# Mutating a helical minibinder against MutT

This site on DNA mismatch repair protein MutT mixes aromatic and aliphatic side chains with lysines and arginines. A binder has to cover the greasy groups while leaving the charged ones either solvated or paired. Every structure and binding outcome here is a computed prediction, with no experimental measurement behind it.

Target sequence: MSAKLPSFVRVVIQNEKRELLVIFEKKWNCWVFPGGKIEPNETPLEAAKREVFEETNLIIEDSEIVAEQAFDTKNQGRMGYLVKANKYSGEIKIKELDKITDIKFKQIDYDFAVNRLFYPIIFEAD

Starting binder, 92 residues: MSEIAKRLLEVIKENKDEIKEISKKYGVPFVDLVVIFFAMPDEQIKIFKKSLEELSKIAKEKGKSLVDVVAPVLGLDEEDIFELNEIVKEIE

The two are predicted to dock like this:
Amino acid sequence: MSAKLPSFVRVVIQNEKRELLVIFEKKWNCWVFPGGKIEPNETPLEAAKREVFEETNLIIEDSEIVAEQAFDTKNQGRMGYLVKANKYSGEIKIKELDKITDIKFKQIDYDFAVNRLFYPIIFEAD
Amino acid sequence: MSEIAKRLLEVIKENKDEIKEISKKYGVPFVDLVVIFFAMPDEQIKIFKKSLEELSKIAKEKGKSLVDVVAPVLGLDEEDIFELNEIVKEIE
């Protein structure tokens, strides 16, 4: 294992109905926001654009970091970023069929404990 | 000892009795709980502890370990989890 776990992003993409884009990842057997590890020499916004395209075929045209969370107080410096896509284009396609079984816009279930652990800012705003 | 191994050892030293109690009560491996306590921010650990019964039920229903259920929250992949587990087994 490397000396340090990489930082990561999760991306909020909202449609005109105020639904949020989620993917169903086979390995987690649950709905999650698109995202993944930030690669070397990549900003959080660049990682968000790359991961969204790879996972959903959507192209982020404008985005911003809306929340940051330290995820490794024991390792210092590992960060999770929540990125909001302000503008996006394209049509949803599942491109990683071995990893992702479904992609859709849905209203997030507030009572699902895993989502509550990662996205408290979203759930606390209501 | 690597930097990660040193920090995993700190987690064990600081939380061993509590982790053992959770492990026994919910049937979760000690190693898995060390990894979760290592990777999860302190504020989220509080919510995790309050949600243990629900999370354990989800893990059993899906045939997954508790670590695998919460891994998306932690930004960890399967390789990360495997390697962390191996380090914990070596130092515990």

Each design mutates the working design, meaning the best one so far, and is compared with it.

## P41V/L74K

The predicted effect of P41V/L74K is strongly unfavorable for binding. In the starting binder, loop residue Pro41 rests against target Gln69 and Phe71, and Leu74 in helix 4 hydrogen-bonds through its backbone to target Arg78. The mutant cannot be placed reliably on the target. Losing proline's rigidity or putting a charge at 74 could each be responsible.

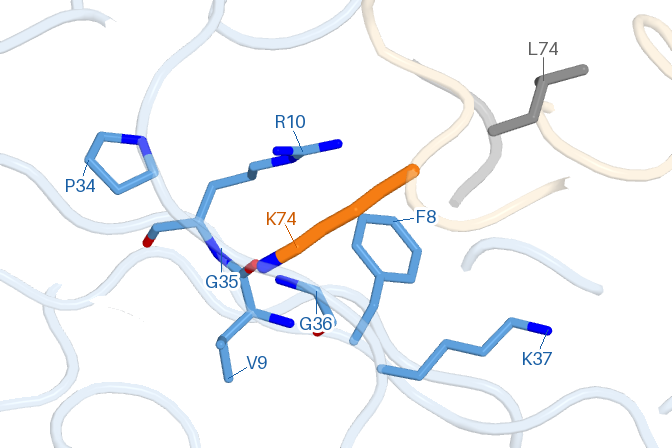
L74K overlaid on the earlier pose near target Phe8, Arg10 and Lys37, with the old side chain gray, the new one orange and target residues blue. Here and below, any dashes link polar atoms that lie close in one sampled model; the discussion ignores those that don't recur across predictions.

## Q44Y/S51Y

If Q44Y/S51Y is tested, it is expected to come out level with the working design. In binder helix 3, Gln44 only grazes target Gln69 and Phe118, whereas Tyr44 lies against Phe71 and Phe118. Neither residue at 51 holds a lasting contact. Binder Glu10 gains a salt bridge to target Lys74, and binder Phe38 leaves target Asn75. With no net benefit, the pair is dropped.

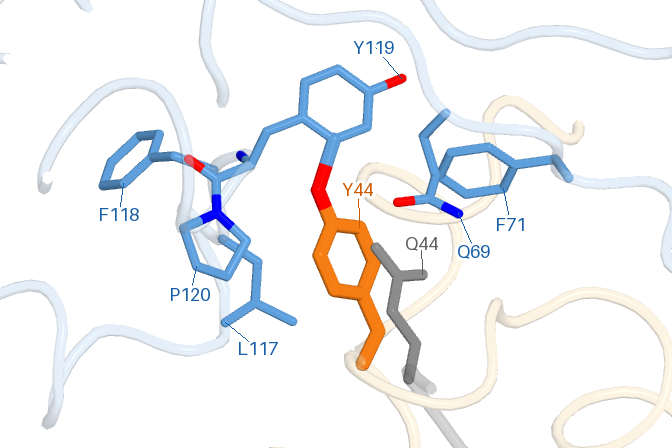
Q44Y beside target Gln69, Phe71 and Phe118.

## R7I/Q44S

Compared with the working design, R7I/Q44S is predicted to bind equivalently. Arg7 in binder helix 1 touches target Lys74 and hydrogen-bonds to its backbone. Isoleucine gives up that bond but contacts target Lys74 and Gln76, while binder Ser44 just brushes target Gln69. The binder shifts, its Ile47 moving from target Leu117 to Tyr119. Gains and losses may cancel, and neither mutation is kept.

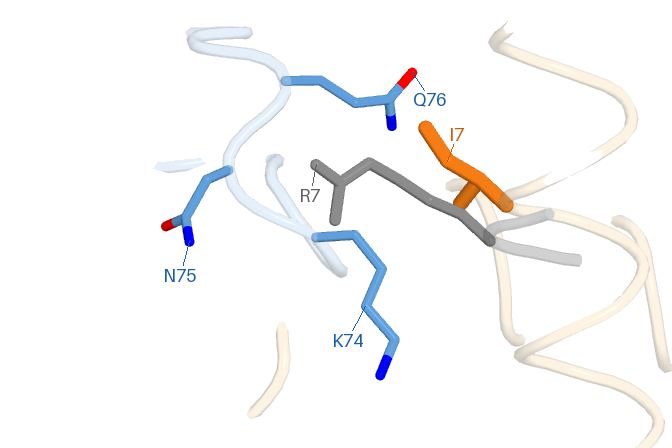
R7I beside target Lys74, Asn75 and Gln76.

## E54K

After E54K, the modelled affinity is about the same. Glu54 in binder helix 3 hardly reaches target Ala113, and lysine finds no stable partner. The position seems too peripheral for a charge reversal to matter, and glutamate stays.

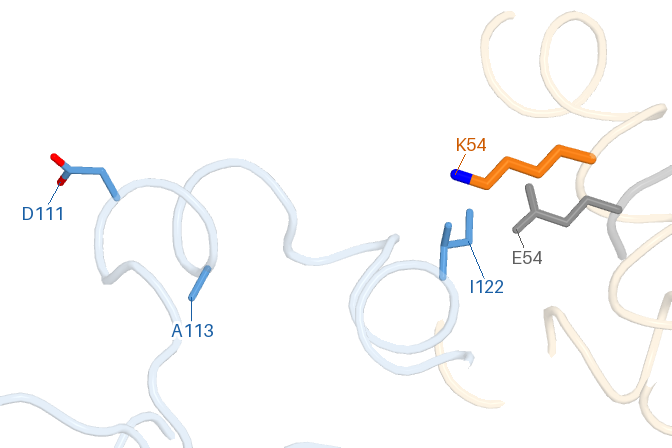
E54K near target Asp111, Ala113 and Ile122.

## E83D/L84I

In predicted binding, E83D/L84I underperforms the working design. Glu83 and Leu84 in binder helix 5 both touch target Met1, and the glutamate also hydrogen-bonds to its backbone. The mutant has no dependable binding geometry. Aspartate's shorter reach or isoleucine's β-branching might disturb this helix's fit.

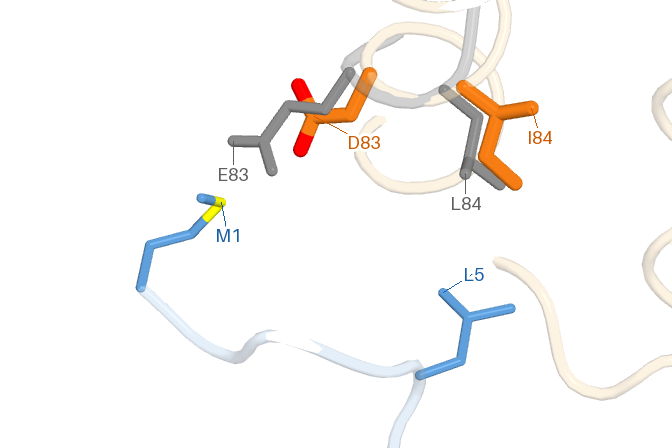
E83D/L84I beside target Met1 and Leu5.

## F38A

The computed effect of F38A is unfavorable for binding. Phe38 in binder helix 2 lies against target Leu5, Lys74 and Asn75, and without the ring the binder's placement becomes uncertain. A methyl group probably cannot fill the same space.

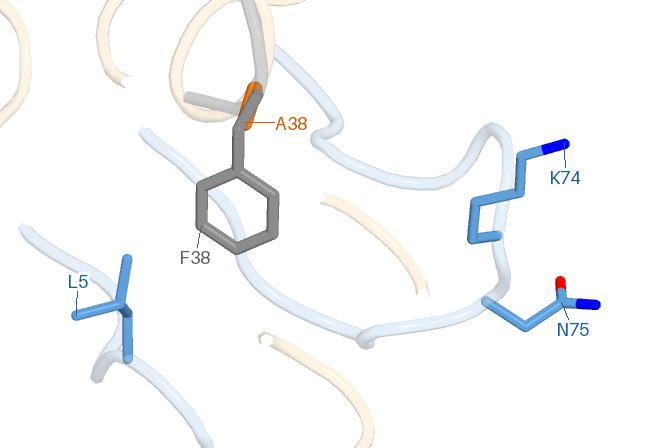
F38A among target Leu5, Lys74 and Asn75.

## V73L

If V73L is tested, the prediction puts it level with the working design. Val73 in binder helix 4 contacts target Phe118, and leucine extends to Tyr119 as well. This aromatic patch apparently accepts the extra carbon without rewarding it, so valine remains.

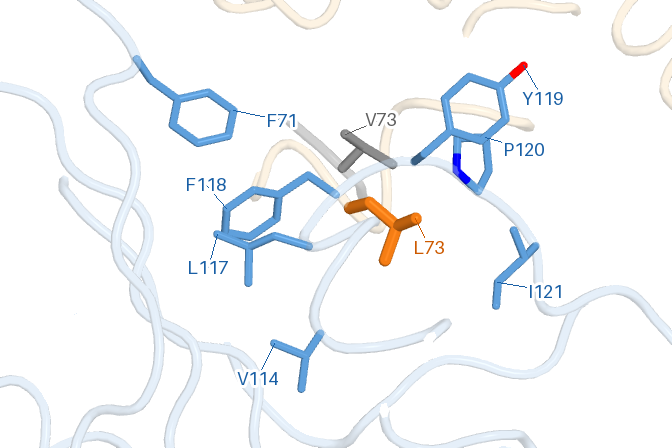
V73L beside target Phe118 and Tyr119.

## L74D

Set against the working design, L74D is predicted to bind worse, and no trustworthy complex emerges. Aspartate could in principle keep the backbone bond from binder position 74 to target Arg78, so the side chain seems to matter too. A need for hydrophobic character would fit both this result and the earlier design containing L74K.

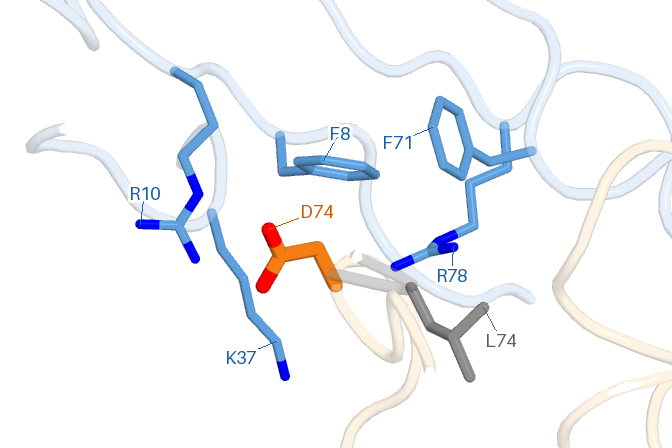
L74D overlaid on the earlier pose near target Phe8, Arg10 and Arg78.

## Q44M

After Q44M, the predicted affinity is much higher, and this becomes the working design. Where glutamine only skimmed the surface, methionine settles against target Phe71 and Phe118. Further along helix 3, binder Ile58 picks up target Tyr110 and Val114, and binder Glu61 hydrogen-bonds to that tyrosine. Binder Phe38 loses target Asn75.

A flexible thioether suits aromatic rings. Tyr44 reaches the same phenylalanines without a benefit, although alongside S51Y, so the advantage probably lies in how methionine fits and lets the helix seat.

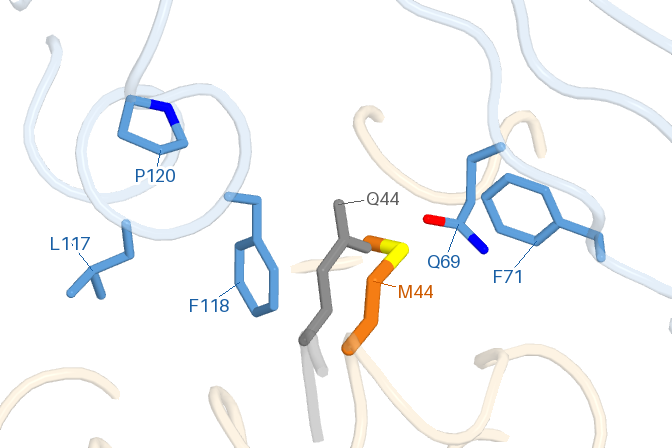
Q44M beside target Gln69, Phe71 and Phe118.

## R7Y/P41M

The modelled binding of R7Y/P41M falls far short of the working design. Before mutation, binder Arg7 now forms a salt bridge with target Asp72, and binder Pro41 sits against target Gln69, Ala70 and Phe71. Afterward the docking is too uncertain to interpret. Either the missing charge or a looser loop could contribute.

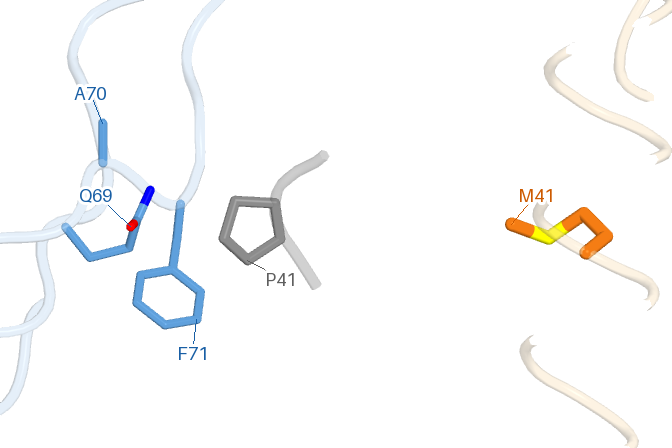
P41M overlaid on the earlier pose near target Gln69, Ala70 and Phe71.

## L84V

The predicted effect of L84V is strongly unfavorable. Binder Leu84 touches target Met1, and the valine variant finds no convincing placement. That terminal contact hardly explains so large a loss. A shorter, β-branched residue may also unsettle helix 5, and the branching is shared with the earlier L84I.

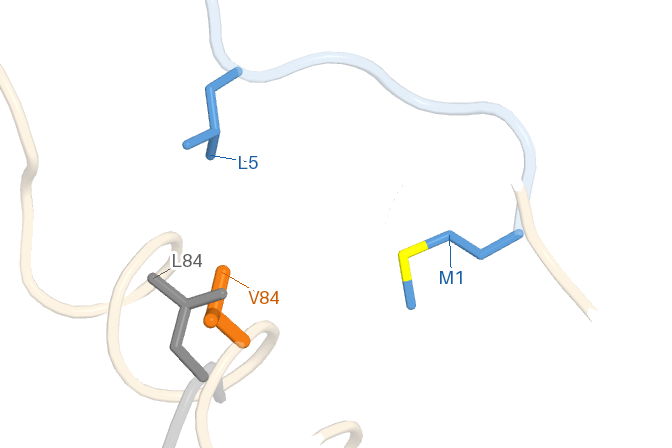
L84V beside target Met1 and Leu5.

## S51K/D80E

If S51K/D80E is tested, it is expected to come out far behind the working design. Binder Ser51 now touches target Leu117, whereas lysine goes to Tyr119. In binder helix 5, Glu80 keeps aspartate's salt bridge to target Lys37 and adds contact with Leu5. However, binder Met40 and Ile47 both lose target Phe118, and Ile47 also loses target Leu117. That disrupted packing is a plausible cause, though it cannot be assigned to either mutation.

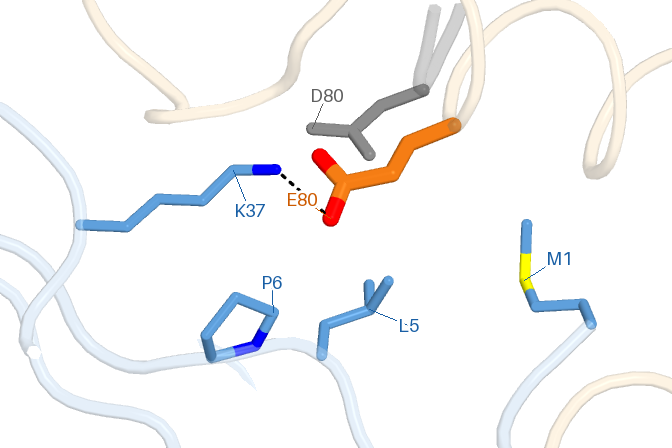
D80E beside target Leu5 and Lys37.

## I58Q

Judged against the working design, I58Q has worse computed binding. Binder Ile58 covers target Tyr110 and Val114, while glutamine scarcely meets Ala113. Binder Glu61 also loses its bond to target Tyr110. The polar amide seems a poor match here, even though binder Val73 picks up target Val114.

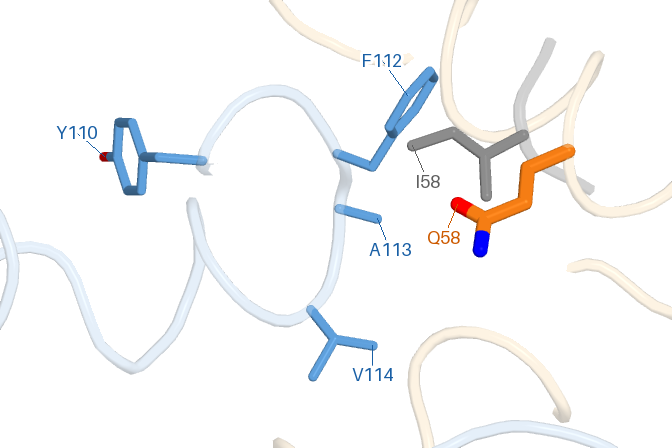
I58Q near target Tyr110, Ala113 and Val114.

## F48M/I58T

After F48M/I58T, the predicted affinity is lower. Binder Phe48 has only a glancing contact with target Phe118, and neither Met48 nor Thr58 engages the target consistently. Binder Ile47, Ser51 and Leu55 all lose target Leu117, suggesting that helix 3 sits less snugly.

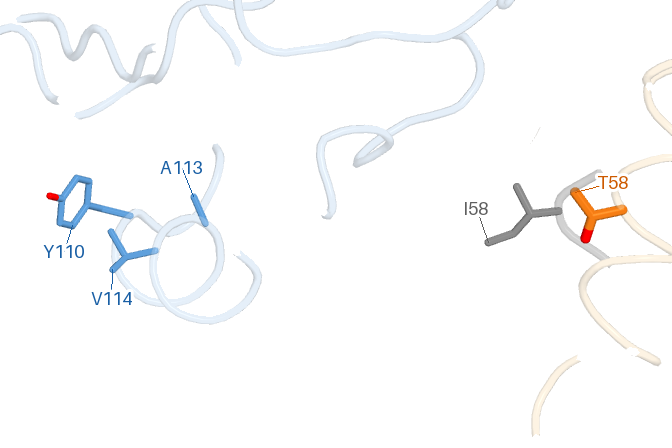
I58T near target Tyr110, Ala113 and Val114.

## K64I/N85Q

In predicted binding, K64I/N85Q far outperforms the working design, and both mutations are carried forward. Binder loop residue Lys64 hydrogen-bonds to the backbone of target Trp28, whereas isoleucine packs against that tryptophan. Binder Lys62 gains a backbone hydrogen bond to target Asn29 and contact with Cys30. In exchange, binder Ile58 and Glu61 lose target Val114 and Tyr110, respectively.

Position 85 in binder helix 5 has no persistent target contact either way. Hydrophobic packing by Ile64 is therefore the likelier explanation, but no design isolates it.

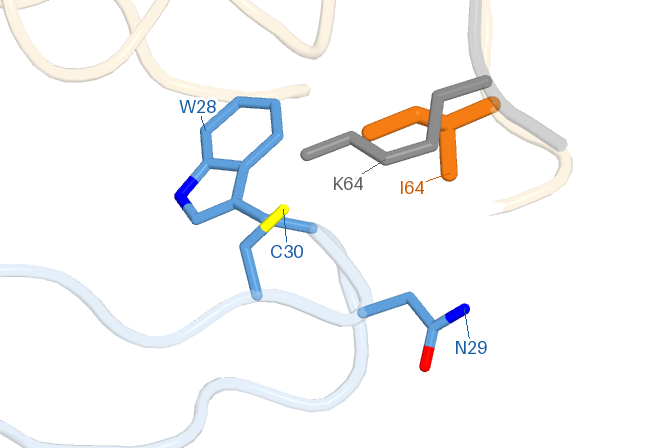
K64I beside target Trp28, Asn29 and Cys30.

## K62I

The computed effect of K62I is strongly unfavorable for binding. In binder helix 3, Ile62 still touches target Asn29 but lacks lysine's backbone bond to it and the contact with target Cys30. Binder Ile47, Ser51 and Leu55 also come off target Leu117, while binder Glu43 gains a hydrogen bond to target Gln69. The branched side chain may reposition the helix.

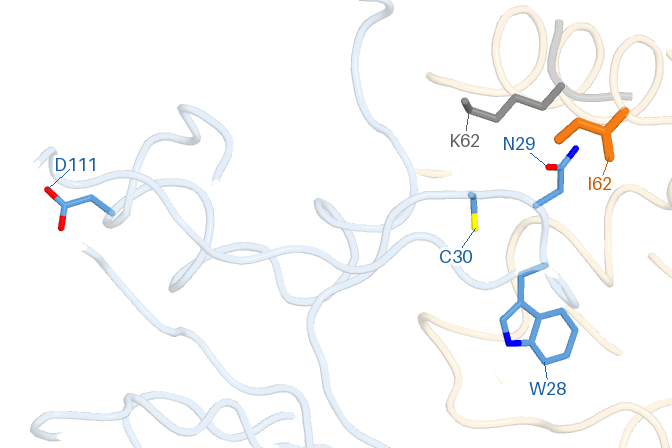
K62I beside target Trp28, Asn29 and Cys30.

## P41Y/V73L

If P41Y/V73L is tested, it is predicted to finish far behind the working design. Binder Pro41 contacts target Gln69 and Phe71, and binder Val73 now reaches target Phe118 and Tyr119. The mutant yields no reliable arrangement. Because V73L alone is neutral in the starting binder, suspicion falls on P41Y, although the background has changed.

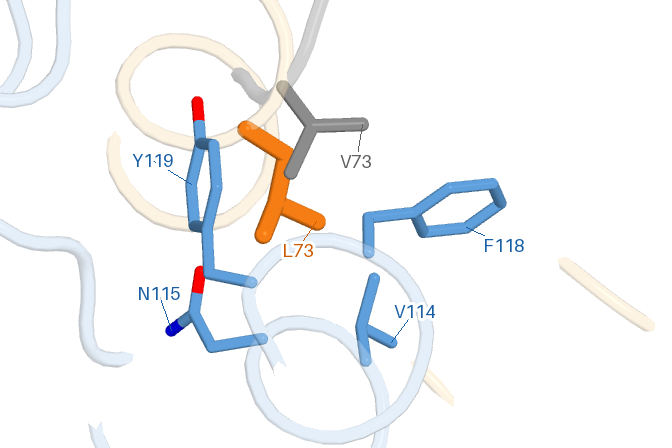
V73L overlaid on the earlier pose near target Phe118 and Tyr119.

## What this target wants from a binder

The best design overall is Q44M/K64I/N85Q, with a confidently modelled interface and far better predicted binding than the start.

Final sequence: MSEIAKRLLEVIKENKDEIKEISKKYGVPFVDLVVIFFAMPDEMIKIFKKSLEELSKIAKEKGISLVDVVAPVLGLDEEDIFELQEIVKEIE

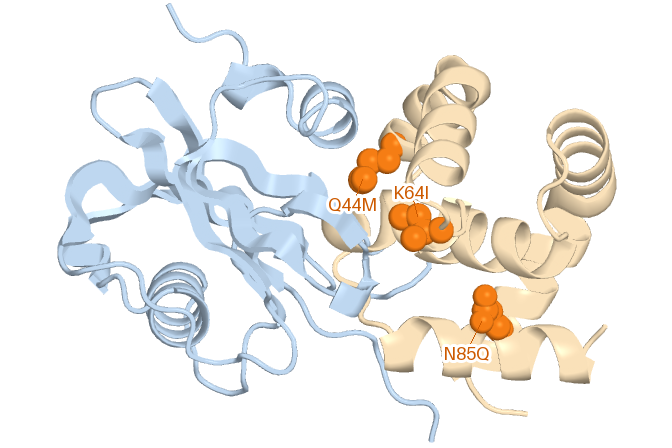
The final complex, with the target pale blue, the binder pale orange and the Q44M/K64I/N85Q side chains as orange spheres.

The predictions favor well-fitted hydrophobic side chains against the target's aromatics. The clearest case is methionine at binder position 44, against target Phe71 and Phe118. Isoleucine at 64 probably helps too, joining binder Ala71, Pro72 and Ile81 around target Trp28. Binder Ile47, Ser51 and Leu55 cover target Leu117, and either valine or leucine appears acceptable at 73.

Around that packing, the favored design keeps polar partners for the target's basic residues. Binder Asp77 and Asp80 pair with target Lys37, and binder Asp42 with target Lys74. The binder backbone meets target Arg10 at position 72, and Arg78 at positions 74 and 75.

The predictions also favor keeping binder Phe38, Ile58, Lys62, Leu74 and Leu84, and probably Pro41, which is only ever changed alongside another residue. They argue against removing the ring at 38, a polar residue at 58, a charge at 74, and the β-branched replacements tried at 62 and 84.